Student: The target is a phosphoesterase from Eubacteriales, with this sequence: MLRIIVMSDSHKNFDNVLKIVEKHNDADLFLHLGDGEHDFEDVMALYPDKNYDHVCGNCDFYSLAPAFNLIKADGKRIFFTHGHIYHVKFGIKELLYAAQGRGADIVLYGHTHNSYIEYIDGMHVVNPGSCSGMGGSATYAIIDITKAGVVPIIVKL

The starting binder is a nanobody: QLQLVETGGGLVKPGGSLRLSCVVSGFNIRNYRMAWVRQAPGKELEWVSTIHAKFDILYYEDSVRGRFTISTDNAKNTLYLQMSSLKPEDTAVYYCARTLWTGRGVSRGSGPWGQGTQVTVSS

Predicted structure:
Amino acid sequence: MLRIIVMSDSHKNFDNVLKIVEKHNDADLFLHLGDGEHDFEDVMALYPDKNYDHVCGNCDFYSLAPAFNLIKADGKRIFFTHGHIYHVKFGIKELLYAAQGRGADIVLYGHTHNSYIEYIDGMHVVNPGSCSGMGGSATYAIIDITKAGVVPIIVKL
Amino acid sequence: QLQLVETGGGLVKPGGSLRLSCVVSGFNIRNYRMAWVRQAPGKELEWVSTIHAKFDILYYEDSVRGRFTISTDNAKNTLYLQMSSLKPEDTAVYYCARTLWTGRGVSRGSGPWGQGTQVTVSS
């Protein structure tokens, strides 16, 4: 079993990013989907021996991170992006087209601040929501990759 | 103790090839993001390529894409950089490193670093 922790849109809430990483100390990979790059980088500096990846959001000025990425974990292809370049606030059709063209098994996006899990066209589509806590609710996602399949869940802080 | 040792540098003519090796002890390179970086005389460090073997992550700086190939031999705990079609502007000291970053730069908190190996491309 491989466990991936997915968070997004931390918007200067370093403490919530830290809580997530400390709570899941033994996770295999931590992903941040944008709009909080400095929060994530500050936690990375505190726990440099863990595995991280991230993409830039529309609010991450001067970022060196890509706008999207494709990685492979235990035979599953994971396409992840903040989603702003695919206009996800207006629907996920562009996102799904881009992900499907790259053979994604798992599609991760943020930007909307709305948590979401669906299985569409052979892909697990997941938005972890925002971990910032603005608006009264902070969420993130756990993606477990098992021999039996992919198990995404949304977690409230 | 963590140790990274680069080898394989040398003098080569433009258009030639070299393979750099980085033998790692103290950690399993499969589990970490590994990178090649270089420093030409009088210049800042320049990121070249990144690999994370566990997650099948591969990134290349634009000027080396198609000419350089990063790889690992996880059984030997060794990182490689296969360099072909070498140009005078590839002349630099090449370092391997463990990095926190995903590709297009040398990130805060990168390291540990090796001692480097000199590559000189000259006619």
């Amino acid at each position: 079993m491989l466990r991936i922790i997915v968070m997004s849109d931390s918007h200067k809430n370093f403490d919530n990013v830290l809580k997530i990483v400390e709570k899941h100390n033994d996770a295999d990979l931590f992903l941040h989907l944008g709009d909080g790059e400095h929060d994530f980088e500050d936690v990375m500096a505190l726990y440099p021996d863990k595995n991280y990846d991230h993409v830039c959001g529309n609010c991450d000025f001067y970022s060196l991170a890509p706008a999207f990425n494709l990685i492979k974990a235990d035979g599953k292809r994971i396409f992840f992006t903040h989603g702003h370049i695919y206009h996800v606030k207006f629907g996920i059709k562009e996102l799904l087209y881009a992900a499907q063209g790259r053979g994604a098994d798992i599609v991760l996006y943020g930007h909307t601040h709305n948590s979401y899990i669906e299985y569409i066209d052979g892909m697990h589509v997941v938005n972890p929501g925002s971990c910032s806590g603005m608006g009264g609710s902070a969420t993130y996602a756990i993606i477990d990759i098992t021999k039996a399949g992919v198990v995404p869940i949304i977690v409230k802080l | 103790q963590l140790q990274l040792v680069e080898t394989g540098g040398g003098l080569v003519k433009p258009g030639g090839s070299l393979r750099l090796s980085c033998v790692v002890s103290g950690f399993n390179i499969r589990n970490y993001r590994m990178a090649w970086v270089r420093q030409a005389p009088g210049k800042e460090l320049e990121w070249v390529s990144t690999i994370h073997a566990k997650f099948d992550i591969l990134y290349y700086e634009d000027s080396v894409r198609g000419r350089f190939t990063i790889s690992t031999d996880n059984a030997k705990n060794t990182l490689y950089l296969q360099m072909s079609s070498l140009k005078p502007e590839d002349t630099a000291v090449y370092y391997c490193a463990r990095t926190l970053w995903t590709g297009r730069g040398v990130s805060r908190g990168s390291g540990p670093w090796g001692q480097g190996t000199q590559v000189t491309v000259s006619s």

Where do they meet?

Tutor: The site is a set of target strands and nearby loops and helices, mixing acidic residues such as Asp28, Asp49 and Asp53 with nonpolar ones such as Leu2, Leu29, Met44 and Pro48. All three of the nanobody's binding loops, CDR1 to CDR3, touch it at the start. Numbering runs sequentially along each chain, with no antibody scheme. Every structure and binding outcome here comes from a prediction model, and none is measured.

Student: The first trial mutates binder arginine 108 to leucine. Would that hurt how it sticks?

Tutor: Yes, it's predicted to hurt. Arg108, in CDR3, forms a salt bridge with target Asp42. Leucine has no charge to offer, which may be why the variant finds no reliable placement. The starting design remains the template, meaning the best design so far, on which each trial builds.

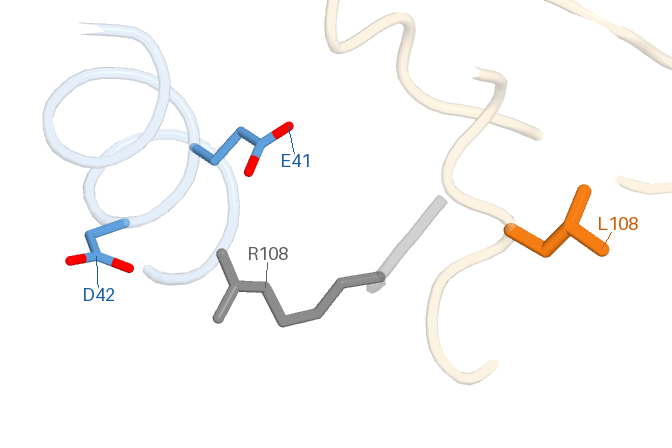
Arginine 108 to leucine, overlaid on the template's pose near target Glu41 and Asp42, with the old side chain gray, the new one orange and target residues blue. Here and below, any dashes link polar atoms that lie close in one sampled model; the text goes by what most predictions agree on, which may be fewer bonds.

Student: Is the binder tighter or looser with asparagine 31 to tyrosine?

Tutor: Looser, by prediction. Asn31, in CDR1, makes a backbone hydrogen bond to target Asn51, and with tyrosine the docking becomes uncertain. A backbone bond could survive a side chain swap, so perhaps the bulky ring is the trouble. Asn31 stays for this round.

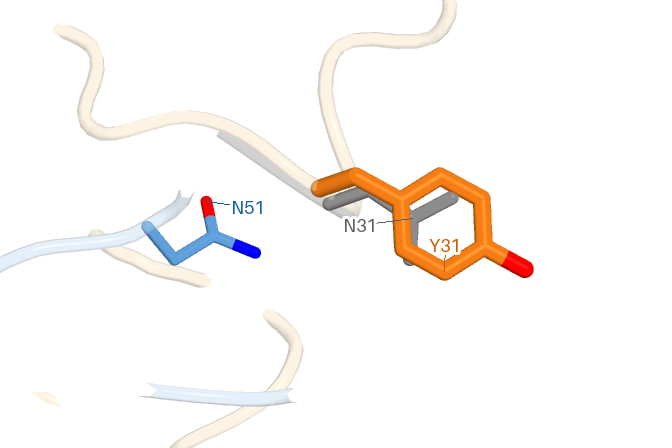
Asparagine 31 to tyrosine, beside target Asn51.

Student: Would glycine 103 to leucine be a step backward?

Tutor: No, a predicted step forward. Gly103, in CDR3, has no steady contact, whereas leucine rests against target Ala65 and Pro66. Binder Thr102 also gains contact with target Met44. Covering more nonpolar surface probably helps, and Leu103 joins the template.

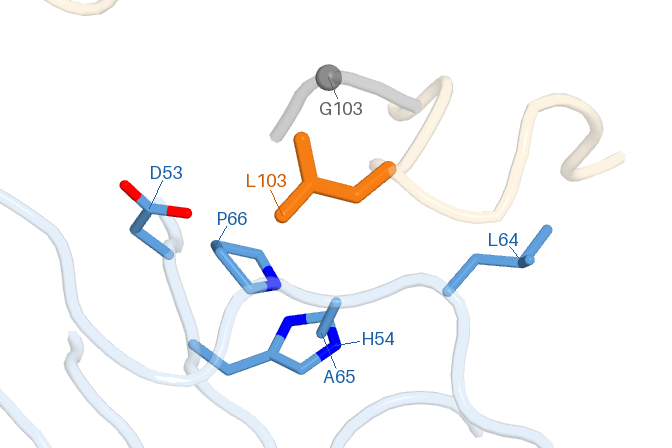
Glycine 103 to leucine, with target Asp53, His54, Leu64, Ala65 and Pro66.

Student: What is the net effect of arginine 98 to proline?

Tutor: A large net loss in computed binding. Arg98, at the base of CDR3, pairs with target Asp49, and the variant has no dependable pose. Proline removes the charge and constrains the backbone, and either could matter. The mutation is dropped.

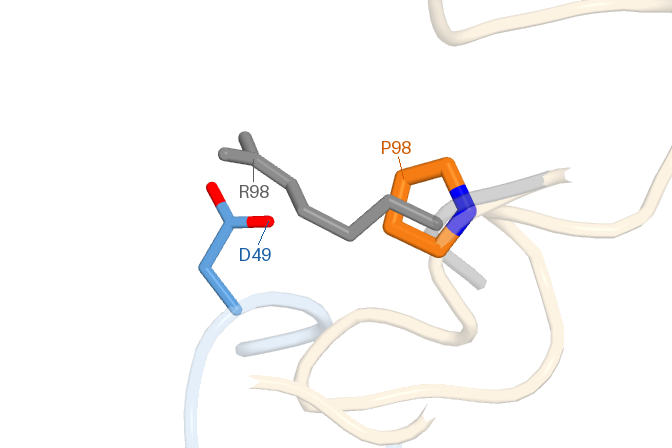
Arginine 98 to proline, overlaid on the template's pose near target Asp49.

Student: Do lysine 54 to glutamate and tyrosine 59 to leucine, together, strengthen or weaken binding?

Tutor: They're predicted to weaken it greatly. In the template's CDR2, Lys54 forms a salt bridge with target Asp28, and Tyr59 hydrogen bonds to target Asp53 and Asn69. The variant can't be placed with confidence. Glutamate may repel Asp28, and leucine lacks tyrosine's hydroxyl, but the trial can't apportion the blame. Neither is kept.

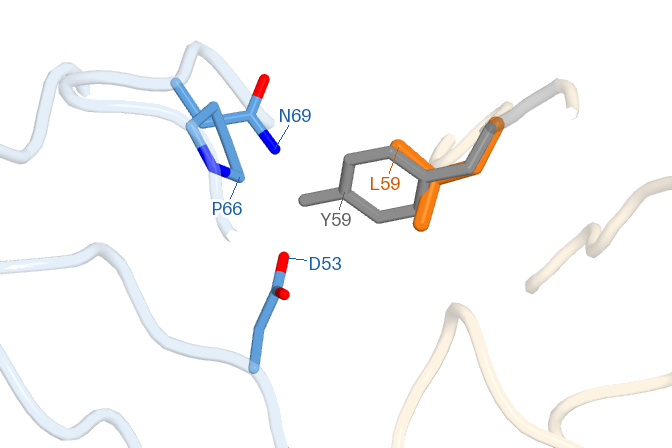
Tyrosine 59 to leucine, overlaid on the template's pose near target Asp53, Pro66 and Asn69.

Student: What's the effect of arginine 98 to asparagine?

Tutor: Negative, and strongly so in the model. Again no clear pose emerges. Asparagine is much gentler on a backbone than proline, so the shared loss of the long, positive side chain that reaches target Asp49 is the likelier cause of both results. Arg98 stays.

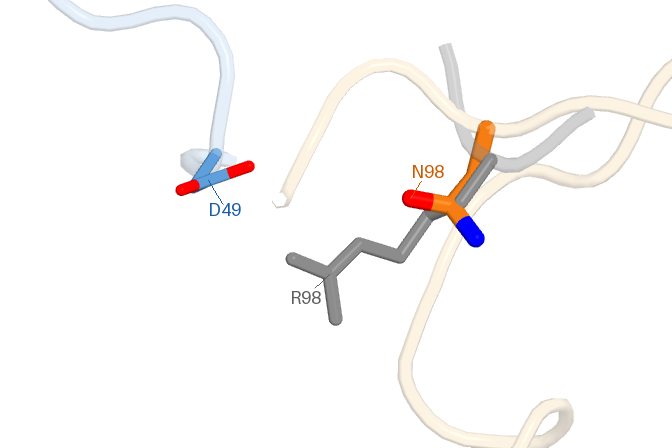
Arginine 98 to asparagine, overlaid on the template's pose near target Asp49.

Student: Would phenylalanine 55 to tyrosine hurt?

Tutor: Yes, it's predicted to hurt badly. Phe55, in CDR2, nestles among target Leu2, Asp28, Leu29, Asn51 and Ala73, while its backbone hydrogen bonds to that of target Lys72. Adding just a hydroxyl leaves the docking unresolved, which suggests a snug, largely nonpolar pocket. The template keeps Phe55.

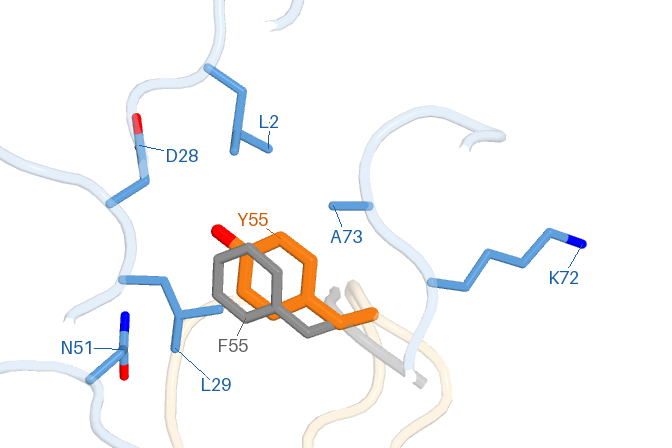
Phenylalanine 55 to tyrosine, overlaid on the template's pose among target Leu2, Asp28, Leu29, Asn51, Lys72 and Ala73.

Student: Does lysine 54 to arginine give a tighter or a looser binder than the template?

Tutor: Tighter, as modelled. The salt bridge to target Asp28 persists, though binder Thr102 loses its contact with target Met44. Arginine's broad, flat charged group may engage the carboxylate better, but the contacts alone don't explain the gain. Arg54 is carried forward.

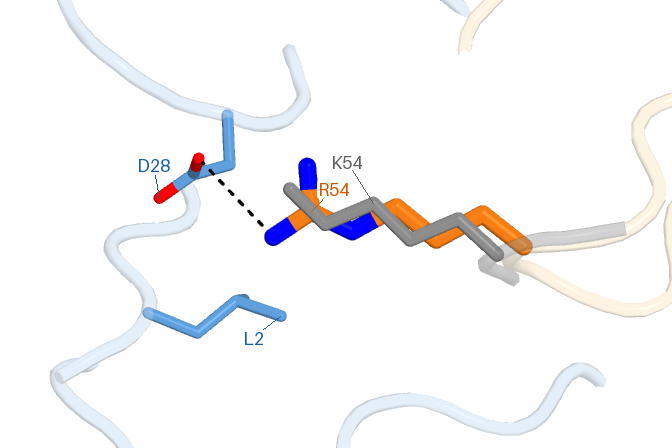
Lysine 54 to arginine, with target Leu2 and Asp28.

Student: Would leucine 100 to arginine, along with tryptophan 101 to glycine, set the binder back?

Tutor: No, the prediction moves it forward. In CDR3, Leu100 lies against target Pro48; arginine keeps that contact and adds a salt bridge to target Asp49. Trp101 has no stable contact in this template, and glycine only grazes target Met44 and Pro48. The new charge pair, the removal of an idle ring, or both could be responsible. Both mutations enter the template.

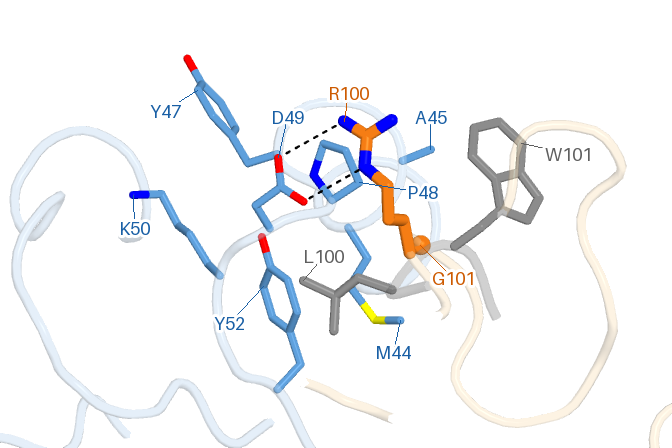
Leucine 100 to arginine and tryptophan 101 to glycine, with target residues including Met44, Pro48 and Asp49.

Student: What's the net result of leucine 103 to tyrosine?

Tutor: No real net effect is expected. Leu103 by now sits against target Met44, Tyr52 and Asp53. Tyrosine contacts only Tyr52 of these but hydrogen bonds to its backbone, and binder Arg33 gains a bond to the backbone of target Lys50. Lost packing and new bonds seem to cancel, so Leu103 stays.

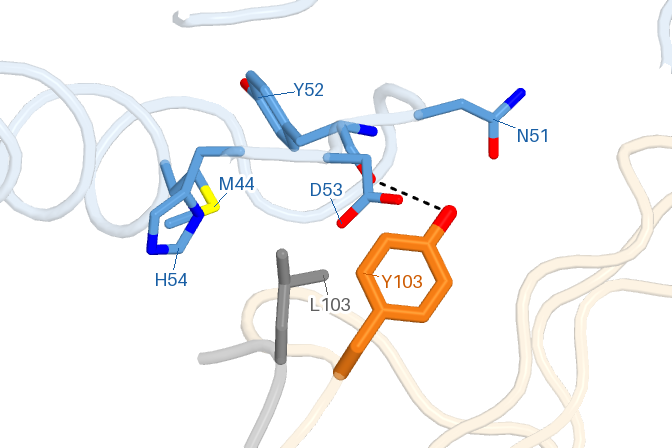
Leucine 103 to tyrosine, with target Met44, Asn51, Tyr52, Asp53 and His54.

Student: Is asparagine 31 to aspartate predicted to strengthen or weaken binding?

Tutor: Predicted to strengthen it. Asn31 only brushes target Asn51 in this template, and aspartate makes no lasting contact, so the contacts offer no explanation. Unlike the tyrosine tried here, it does preserve the side chain's size. Asp31 joins the template.

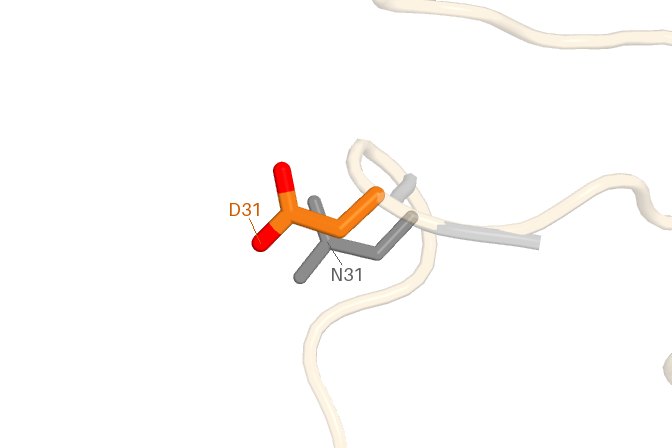
Asparagine 31 to aspartate, with no target residue close enough to draw.

Student: And asparagine 28 to threonine in the binder?

Tutor: Negative, by prediction. Neither residue at this CDR1 position holds on to the target, and the variant does worse even though binder Asp56 gains contact with target Lys72. An effect on loop shape is possible, but that's a guess. The binder keeps Asn28.

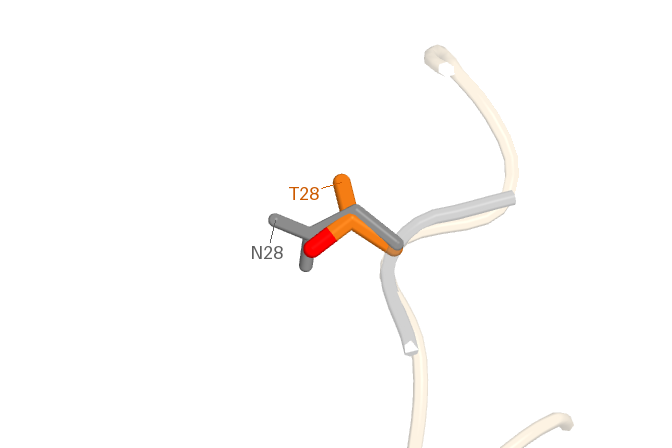
Binder asparagine 28 to threonine, with no target residue near enough to show.

Student: Would arginine 100 to aspartate harm the binder's grip?

Tutor: Yes, the predicted harm is large. Aspartate still touches target Pro48, but the salt bridge to target Asp49 is gone. Binder Gly101 also loses the backbone hydrogen bond it now makes to Pro48, and binder Leu103 loses target Met44. Repulsion from Asp49 plausibly shifts the loop, which fits leucine being tolerated here earlier. Arg100 stays.

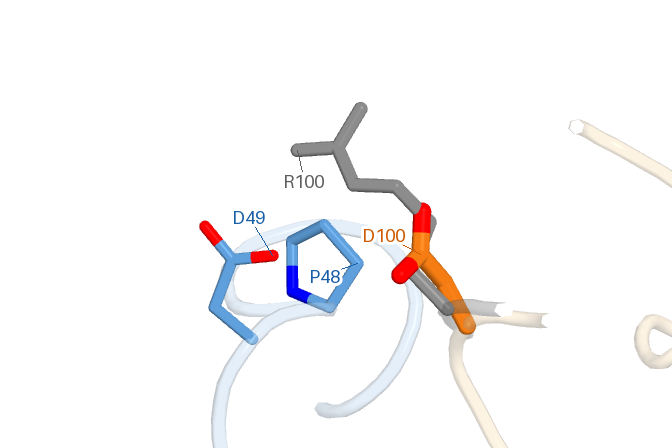
Arginine 100 to aspartate, with target Pro48 and Asp49.

Student: Tighter or looser with glycine 101 to isoleucine?

Tutor: Much looser, the model says. Gly101 bonds backbone to backbone with target Pro48, and the isoleucine variant has no convincing pose. Tryptophan was tolerated here in earlier templates, but the present close approach may leave no room for a branched side chain, or may need glycine's flexibility. Gly101 is retained.

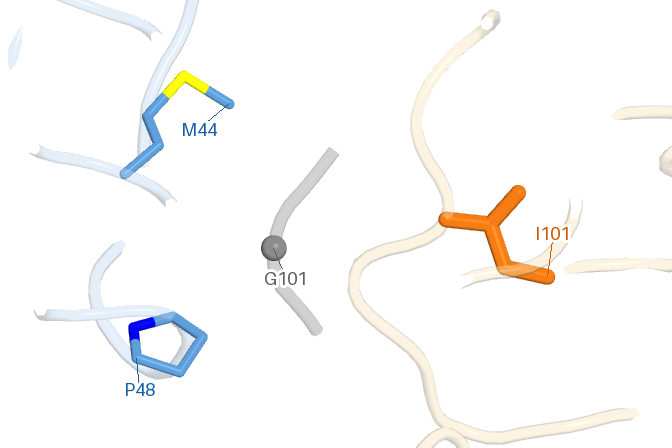
Glycine 101 to isoleucine, overlaid on the template's pose near target Met44 and Pro48.

Student: Would phenylalanine 55 to tryptophan plus arginine 104 to leucine be a step backward?

Tutor: Yes, predicted binding worsens sharply, and the placement becomes unreliable. Tryptophan may overfill the pocket around target Leu2, Leu29 and Ala73. Arg104, in CDR3, hydrogen bonds to target His54 and lies along target Leu64 and Ala65, and a leucine side chain can't make such a bond. Either mutation could be at fault, and both are discarded.

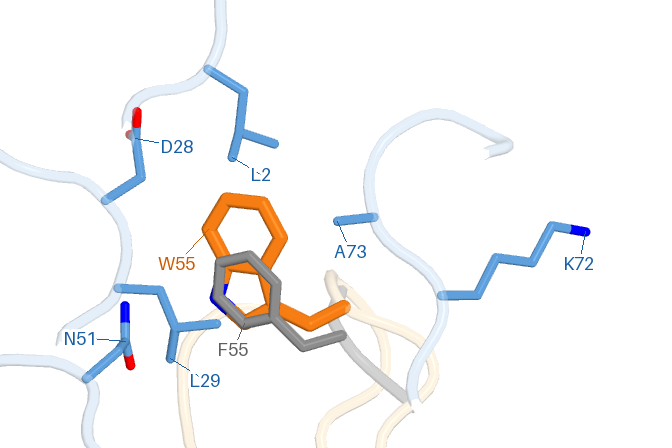
Phenylalanine 55 to tryptophan, among target Leu2, Asp28, Leu29, Asn51, Lys72 and Ala73.

Student: What is the net effect of arginine 104 to proline?

Tutor: A heavy net loss in expected binding. With no trustworthy pose, nothing can be seen to replace arginine's contacts with target His54, Leu64 and Ala65. This trial shows the position matters on its own, though proline may distort the loop as well as remove those contacts. Arg104 stays.

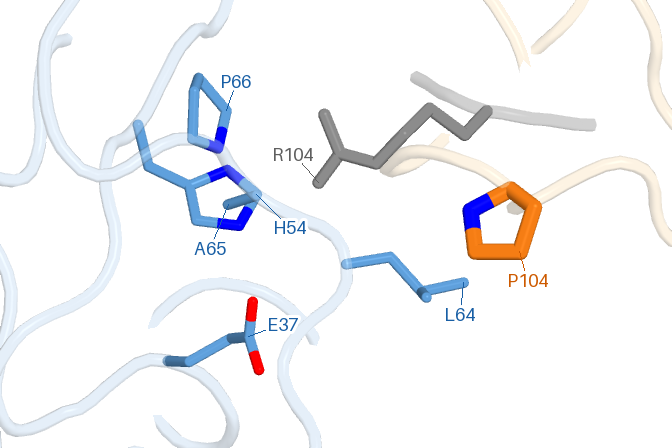
Arginine 104 to proline, with target Glu37, His54, Leu64, Ala65 and Pro66.

Student: Does threonine 102 to tryptophan strengthen or weaken binding?

Tutor: It's predicted to weaken it greatly. Thr102, in CDR3, only skims target Met44, while tryptophan presses against target Phe40, Glu41, Met44, Tyr52 and His54. Over in CDR2, however, His52 loses its packing against target Asn51, and Tyr59 its packing against target Asp53. The big ring may win its contacts by levering the binder out of position. The template is unchanged.

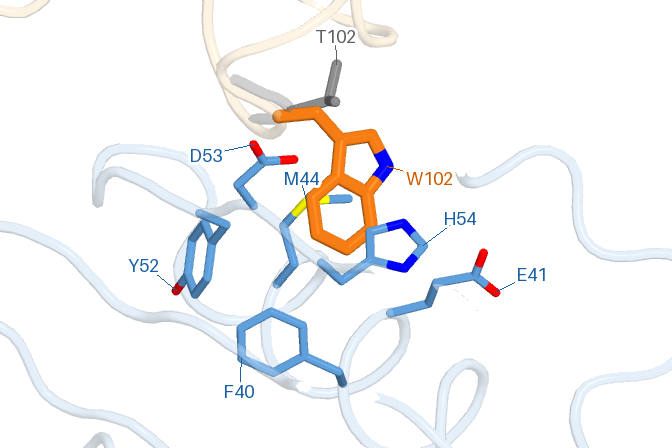
Threonine 102 to tryptophan, with the old binder overlaid on the new pose near target Phe40, Glu41, Met44, Tyr52, Asp53 and His54.

Student: Which design comes out best overall?

Tutor: The one carrying asparagine 31 to aspartate, lysine 54 to arginine, leucine 100 to arginine, tryptophan 101 to glycine and glycine 103 to leucine. It is predicted to bind far better than the start, with a confidently modelled interface. Its sequence is: QLQLVETGGGLVKPGGSLRLSCVVSGFNIRDYRMAWVRQAPGKELEWVSTIHARFDILYYEDSVRGRFTISTDNAKNTLYLQMSSLKPEDTAVYYCARTRGTLRGVSRGSGPWGQGTQVTVSS

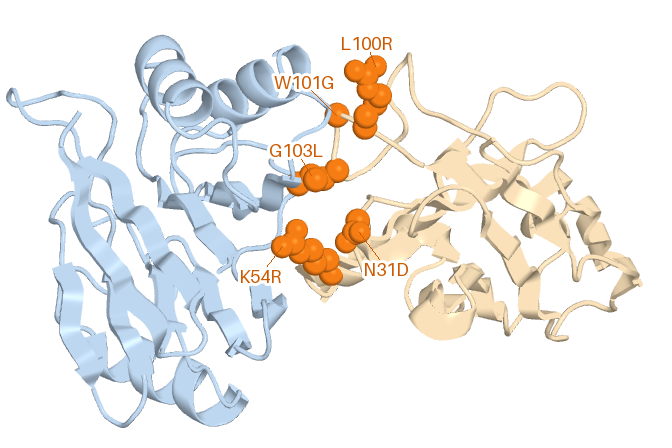
The whole final complex, with the target pale blue, the binder pale orange and side chains that differ from the start as orange spheres.

Student: So what does this target want from a binder?

Tutor: The predictions favor an interface carried by CDR2 and CDR3, with positive side chains facing the target's aspartates: binder Arg54 at Asp28, and binder Arg100 at Asp49. They favor phenylalanine at binder position 55 for the mostly nonpolar pocket, glycine at 101 for the backbone bond to target Pro48, leucine or tyrosine at 103 against target Tyr52, and arginine at 104 beside target His54. Binder His52, Ile57 and Tyr59 complete the contact along the target's strands, though none is tested alone.

They also favor Asp31 and Asn28 in the binder, for reasons the contacts don't reveal, and keeping its Arg98 and Arg108, although their early salt bridges aren't among the final contacts. The things to avoid are negative charge facing the target's aspartates, proline at 98 or 104, a larger ring at 55, and added bulk at 31, 101 or 102. Extra contacts in one loop can come at the cost of the fit in another.